User: A glutamine on a target loop meets side chains and backbone of this minibinder. The target is an invasion associated locus B family protein from Rheinheimera, possibly just one domain of it.

Target sequence: MINQFKTTATNHHHAFFKLLSQCVVGASLFGAGLLTSAAVQANETTFGDWKMFCQPTCVLTQNLTDPARPGVRFAVQMAKVTESKAILVQLNFPLGIYLQKPIGVAIGPYRTEVPMTVCLPGGCKAVFEMSAEMRAAILDQPVMHVGFFATDEKPNKITFLLNGLAAGITELEKGSATSNPK

Starting binder: SDDDEEERQAKIRFAILLEQQQEAREAGFSAKQQEELIAAINEQFDKAGGKLYTEELLKFIADFYRKALAE

Here is the predicted structure of the unmutated complex.
């Protein structure tokens, strides 16, 4: 009685082990999640942790919110410049940034500092062109850290997830979304 | 230099356009209304000779929202 049950369970474990191995490899290589993400809404596409909205400009976006402060939002937006192959990166901050300190960006070993570009009623913006080095770091790293100073002049760090970003950038570069900012 | 100022103004224009596009989407504007808003903002930038955040632009945006939300 006990021996027959153990024999049956052993056979099922071996078969499931092989099936799980094949499914994981197949699913990872196909990237089916990226394709399904492309069809969520008429003008919205999802790429892992990133969303693309094209109305009219295609913008690849990740937003971060704080549940304790629901009106406070940090974001990264990326869009292709119409008349070049350049990608502009925009970091979005709430108001209250100490402007005499630079904004720090770190993606693994990639490091850069950028100035704040403008503060609008909706928050402060730092805009810069994505370098080849930044593009390469995005392909190989899981997170981007953004460092800044608030009105207390103490260092702050926020972290964006890079899963899906490379696929989103590839889609952005196709120009199939039609309208890009000048 | 003039090239550095031109680049700075282009970056500010980019930031304004992306903010307005996002705000219109979040306000529930139709795809047509969003396209009309962005096209009109671009026209205002072109007419203003690169002035980026004028009282006229702000008034235009406010009027656009008021009319669109009344529909």
């Amino acid at each position: 009685m006990i021996n027959q049950f153990k024999t049956t369970a052993t056979n099922h474990h071996h078969a499931f082990f092989k099936l799980l191995s094949q499914c994981v490899v197949g699913a990872s290589l196909f990237g089916a999640g990226l394709l399904t993400s492309a069809a969520v809404q008429a003008n919205e596409t999802t790429f892992g942790d990133w969303k693309m909205f094209c109305q009219p400009t295609c913008v690849l976006t990740q937003n971060l919110t704080d549940p304790a402060r629901p009106g406070v939002r940090f974001a990264v937006q990326m869009a292709k410049v119409t008349e070049s192959k350049a990608i502009l990166v925009q970091l979005n901050f709430p108001l209250g940034i100490y402007l005499q300190k630079p904004i720090g960006v770190a993606i693994g070993p990639y490091r850069t500092e950028v100035p704040m570009t403008v503060c609008l009623p909706g928050g402060c913006k730092a805009v810069f062109e994505m370098s080849a080095e930044m593009r390469a770091a995005i392909l190989d790293q899981p997170v981007m850290h953004v460092g800044f100073f608030a009105t207390d002049e103490k260092p702050n760090k926020i972290t964006f997830l890079l899963n899906g970003l490379a696929a989103g950038i590839t889609e952005l570069e196709k120009g199939s979304a039609t309208s890009n900012p000048k | 230099s003039d090239d550095d100022e031109e680049e700075r103004q282009a970056k500010i224009r980019f930031a304004i356009l992306l903010e307005q596009q996002q705000e219109a989407r979040e306000a529930g504007f139709s795809a047509k209304q969003q396209e009309e808003l962005i096209a009109a903002i671009n026209e205002q930038f072109d007419k203003a000779g690169g002035k980026l955040y004028t009282e006229e632009l702000l008034k235009f945006i406010a009027d656009f929202y008021r009319k669109a939300l009344a529909e």

How do they fit together?

Advisor: All structures and binding effects here are inferred by computation, not observed. The binder's first helix lies across the target's strands, while its second meets that glutamine, Gln55, and neighboring Pro56. Each step is compared with the reference, the best design so far.

User: Claim: K11L and the starting reference are predicted to bind about equally. True or false?

Advisor: True, so the reference stays. Lys11, in the binder's first helix, packs against target Val127. Leucine keeps that contact and adds target Leu88, with no evident benefit.

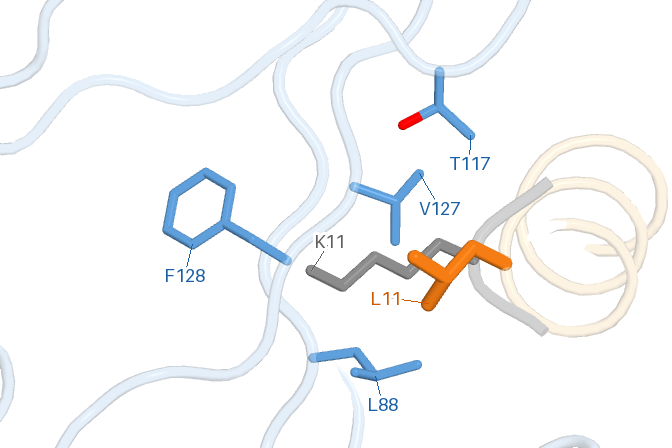
K11L near target Leu88 and Val127, with the old side chain gray, the new one orange and target residues blue. Only one of the repeated predictions is pictured each time, with dashes for its possible hydrogen bonds; the text goes by what most predictions agree on, which may be fewer bonds.

User: In the model, does E35D+L58M tighten or loosen the complex?

Advisor: It tightens it and becomes the reference. In the binder's second helix, the shorter Asp35 hydrogen-bonds to target Gln55 just as glutamate does. Position 58, in the third helix, has no steady target contact with either side chain. The pose shifts, but neither replacement can be credited separately.

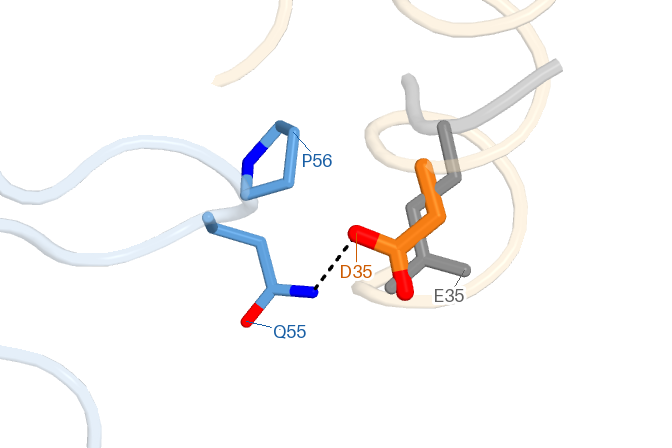
E35D beside target Gln55 and Pro56.

User: How does predicted binding shift, if at all, with E19R?

Advisor: Sharply downward, so it is dropped. Glu19, in the binder's first helix, rests against target Leu120 and forms a salt bridge with target Lys125. With arginine, no reliable pose emerges. Putting a positive charge opposite that lysine is a likely cause.

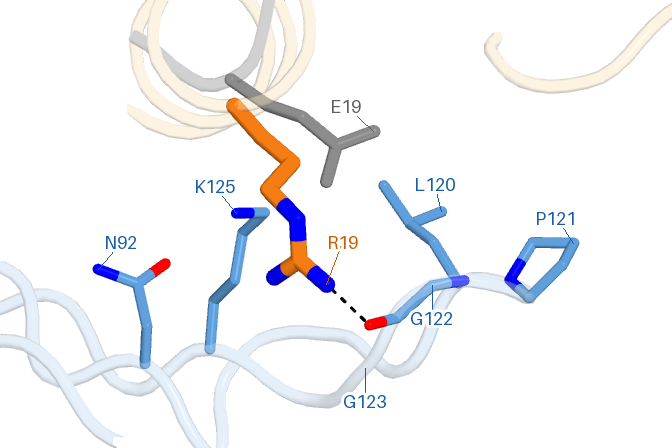
E19R near target Leu120 and Lys125.

User: Is K11L+I38F+T54M+I61L expected to bind worse?

Advisor: No, better, and the whole set carries forward. Binder Leu11 again adds target Leu88 to Val127. In the second helix, Ile38 touches target Pro56, while the larger Phe38 also reaches Thr57 and Ser179. In the third helix, Met54 gains target Leu120 where threonine has no steady contact, and position 61 remains off the interface. Broader nonpolar packing plausibly helps, though only K11L has appeared alone, without a gain.

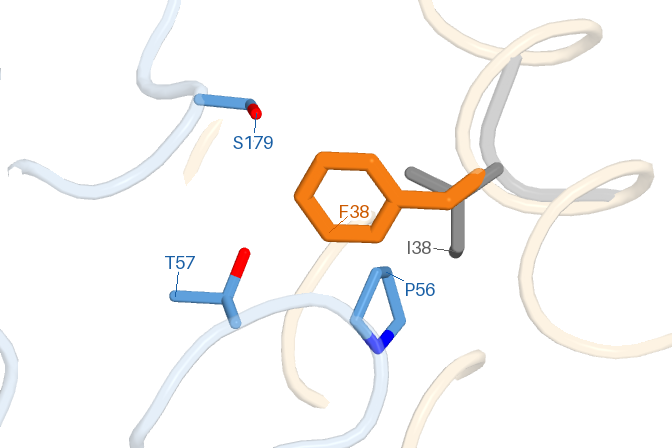
I38F near target Pro56, Thr57 and Ser179, with the old binder laid onto the new pose.

User: Claim: Q34K matches the reference in predicted binding. True or false?

Advisor: True, and the reference is unchanged. Gln34, in the binder's second helix, leans on target Gln55. Lysine does too and adds Pro56, while binder Phe38 loses target Ser179. Either long polar side chain seems to serve.

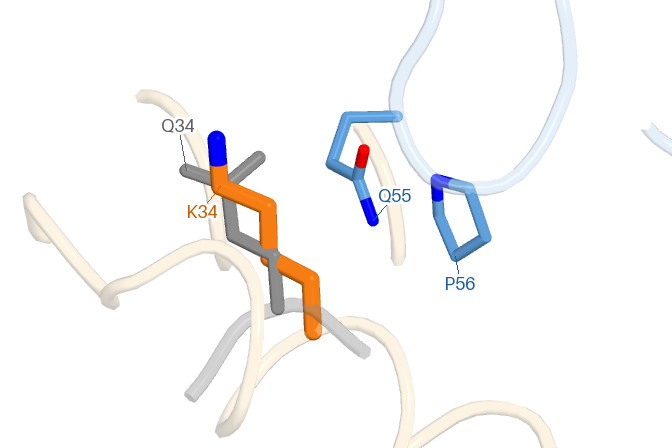
Q34K beside target Gln55 and Pro56.

User: Does G28T tighten or loosen the modelled complex?

Advisor: It loosens it greatly and is discarded. Gly28, in the loop between the binder's first two helices, has no steady target contact, yet the threonine variant finds no dependable pose. Glycine may permit a backbone turn that a branched residue strains.

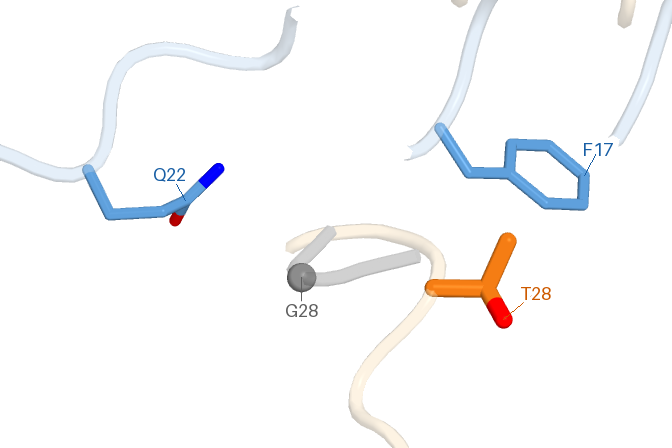
G28T near target Phe17 and Gln22, with the variant laid onto the earlier design's pose.

User: Which way does predicted binding move with F29L?

Advisor: Upward, making it the reference. Neither side chain at this binder loop position steadily touches the target. As the pose shifts, binder Leu18 gains target Gln90 and binder Phe38 loses target Ser179. The effect looks indirect, perhaps through how the helices settle.

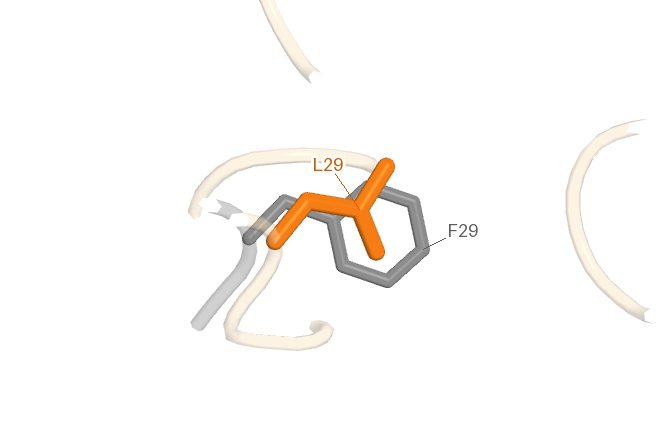
F29L, with the old binder laid onto the new pose and no target residue close enough to draw.

User: Is E6D+A31P+D35E+N42E predicted to bind worse?

Advisor: Yes, far worse, so none of it is kept. In the binder's second helix, Ala31 packs against target Gln55 and hydrogen-bonds to it through its backbone, whereas Pro31 touches target Gln41 instead. Glu35 lacks the Gln55 bond of Asp35, and binder Phe38 loses target Thr57. Binder positions 6 and 42 have no steady contacts before or after. Losing hold of the target loop probably matters, but no single replacement can be blamed.

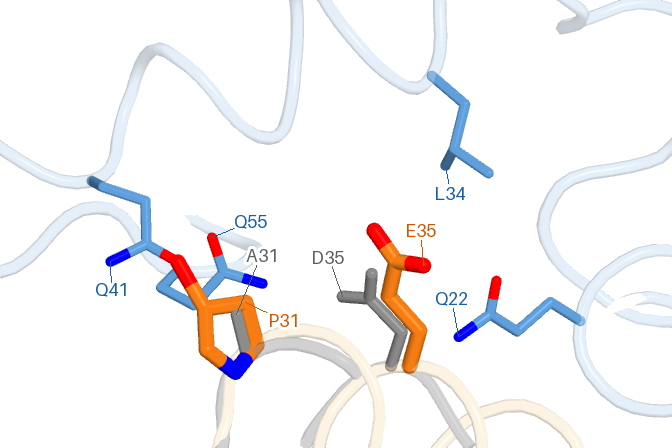
D35E and A31P near target Gln41 and Gln55, with the old binder laid onto the new pose.

User: Claim: E7Q+Q21N+F38A+K51E binds about as well as the reference in the model. True or false?

Advisor: False; it is far worse and is set aside. Gln21, in the binder's first helix, packs against target Gln55, Pro56 and Thr57 and hydrogen-bonds to the Thr57 backbone. The shorter asparagine only bonds to the Gln55 backbone. Ala38 gives up the phenylalanine's contacts with Pro56 and Thr57, and binder Ala31 stops packing on Gln55. Binder positions 7 and 51 stay off the interface. The smaller side chains probably leave the loop poorly covered, though their shares are unknown.

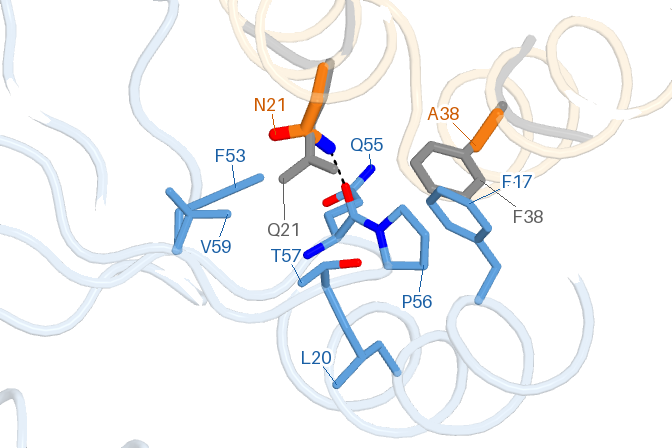
Q21N and F38A near target Gln55, Pro56 and Thr57.

User: Does D4E+A31P make the computed complex tighter or looser?

Advisor: Neither, so the reference holds. Position 4, early in the binder's first helix, makes no steady target contact either way. Here binder Pro31 preserves both the packing and the backbone hydrogen bond that alanine makes with target Gln55.

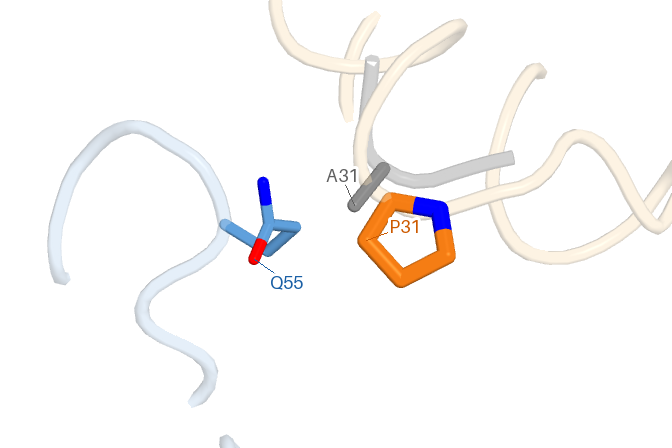
A31P beside target Gln55.

User: How does Q22E shift predicted binding?

Advisor: It stays about level, and the replacement is not adopted. Gln22, in the binder's first helix, hydrogen-bonds to target Gln77. Glutamate forms a salt bridge with target Arg73 instead, apparently an even trade.

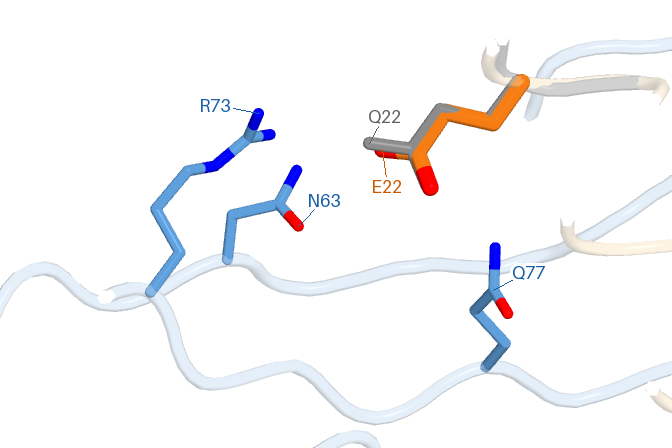
Q22E near target Asn63, Arg73 and Gln77, with the old binder laid onto the new pose.

User: Is A31P alone expected to bind worse?

Advisor: No, about equally, and the reference keeps alanine. Proline again retains the packing and backbone bond with target Gln55. It often fits near the start of a helix, as here, and by itself cannot account for the earlier loss with E6D+A31P+D35E+N42E.

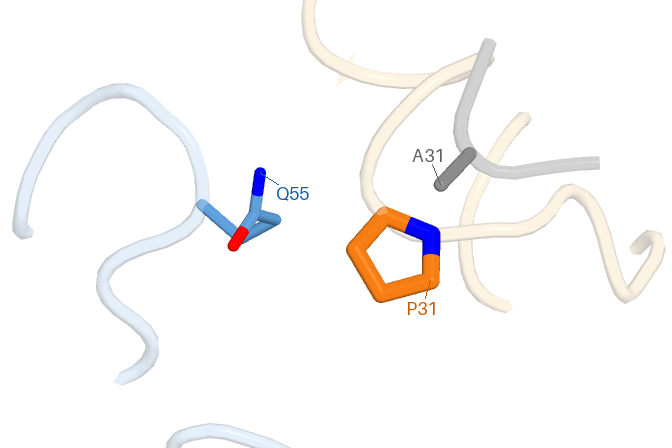
A31P on its own, beside target Gln55.

User: Claim: Q21I leaves predicted binding about the same. True or false?

Advisor: False; it falls steeply and is rejected. Binder Gln21's contacts with target Gln55, Pro56 and Thr57 vanish, and isoleucine meets target Phe53 in a different pose. Its side chain cannot hydrogen-bond. Together with the asparagine variant, this suggests the position needs both an amide and glutamine's reach.

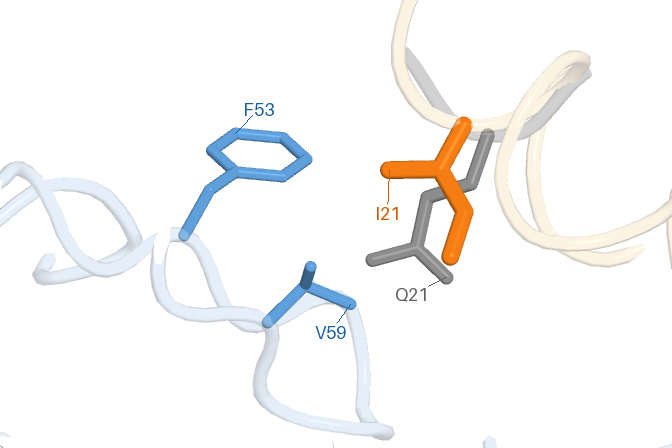
Q21I near target Phe53 and Val59, with the old binder laid onto the new pose.

User: In the model, does G49K tighten or loosen the complex?

Advisor: Neither, and it is not carried forward. In the loop before the binder's third helix, neither glycine nor lysine steadily contacts the target. This position seems more forgiving than binder Gly28.

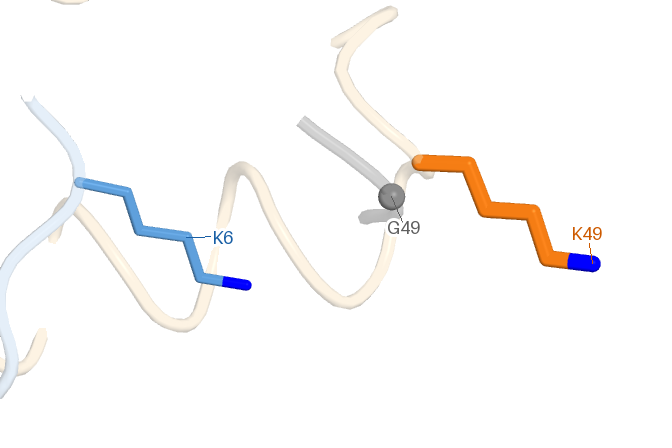
G49K near target Lys6.

User: What happens to predicted binding with E6D+L11P?

Advisor: It drops heavily, so the reference stands. Binder Leu11 packs against target Val127, while proline only grazes Val127 and Thr117. Binder position 6 remains without steady contact. Proline inside the first helix probably disrupts its backbone hydrogen bonding, although E6D is never tested alone and could contribute.

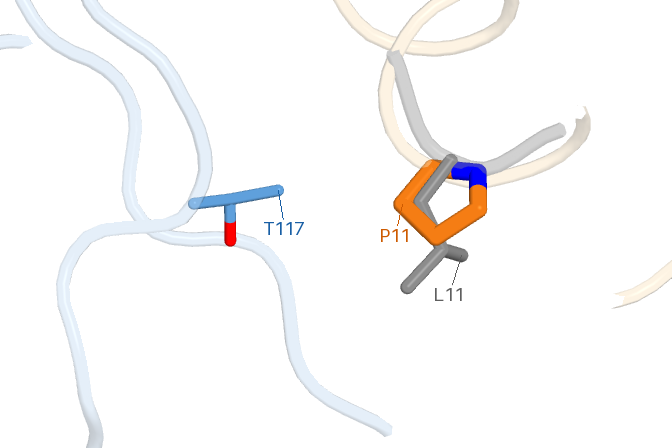
L11P near target Thr117, with the old binder laid onto the new pose.

User: Is I16V expected to bind worse?

Advisor: No, better, and it becomes the reference. In the binder's first helix, both isoleucine and the smaller valine pack against target Leu120. The pose shifts, but the contacts do not explain the gain.

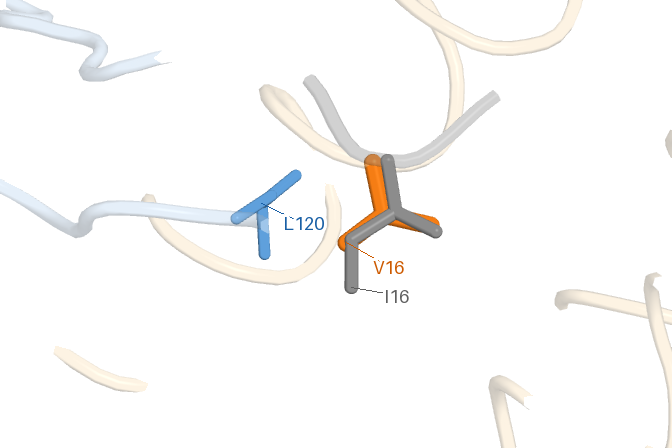
I16V beside target Leu120.

User: Which design comes out best overall?

Advisor: The one carrying K11L+I16V+F29L+E35D+I38F+T54M+L58M+I61L, which is predicted to bind far better than the start, with a confidently modelled interface.

Final binder: SDDDEEERQALIRFAVLLEQQQEAREAGLSAKQQDELFAAINEQFDKAGGKLYMEELMKFLADFYRKALAE

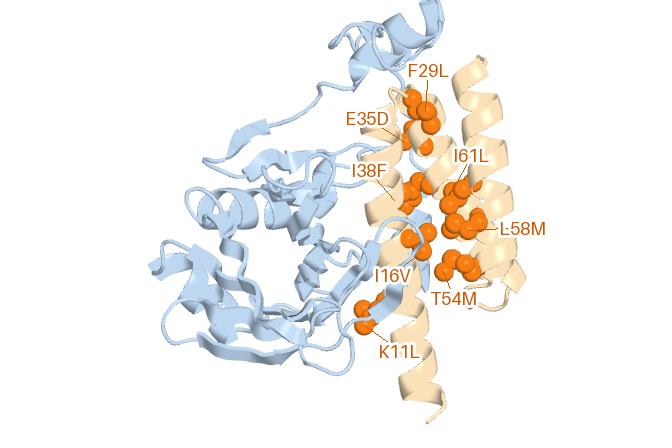
The final complex, with the target pale blue, the binder pale orange and side chains that differ from the start as orange spheres.

User: What does this target want from a binder?

Advisor: The predictions favor a firm hold on the target's loop at Gln55 and Pro56, and on adjoining Thr57. Binder Gln21 supplies a long hydrogen-bonding amide, supported by alanine or proline at 31, a long polar residue at 34, Asp35 and a bulky Phe38.

Along the strands, they favor nonpolar packing: binder Leu11 and Phe14 against target Val127, Ile12 against Val118, Leu18 against Val59, and Val16 and Met54 against Leu120. Polar partners complete the final model, with binder Gln22 bonding to target Asn63 and Gln77, Glu26 pairing with Arg73, and Asp46 with Lys6. Several of these positions are never varied, so their roles rest on contacts alone.

In the binder's first loop, the predictions favor Gly28 and Leu29. They argue against arginine at 19 opposite target Lys125, threonine at 28 and isoleucine at 21. Less certainly, since these come in combinations, they also discourage shrinking positions 21 and 38 or placing proline inside the first helix.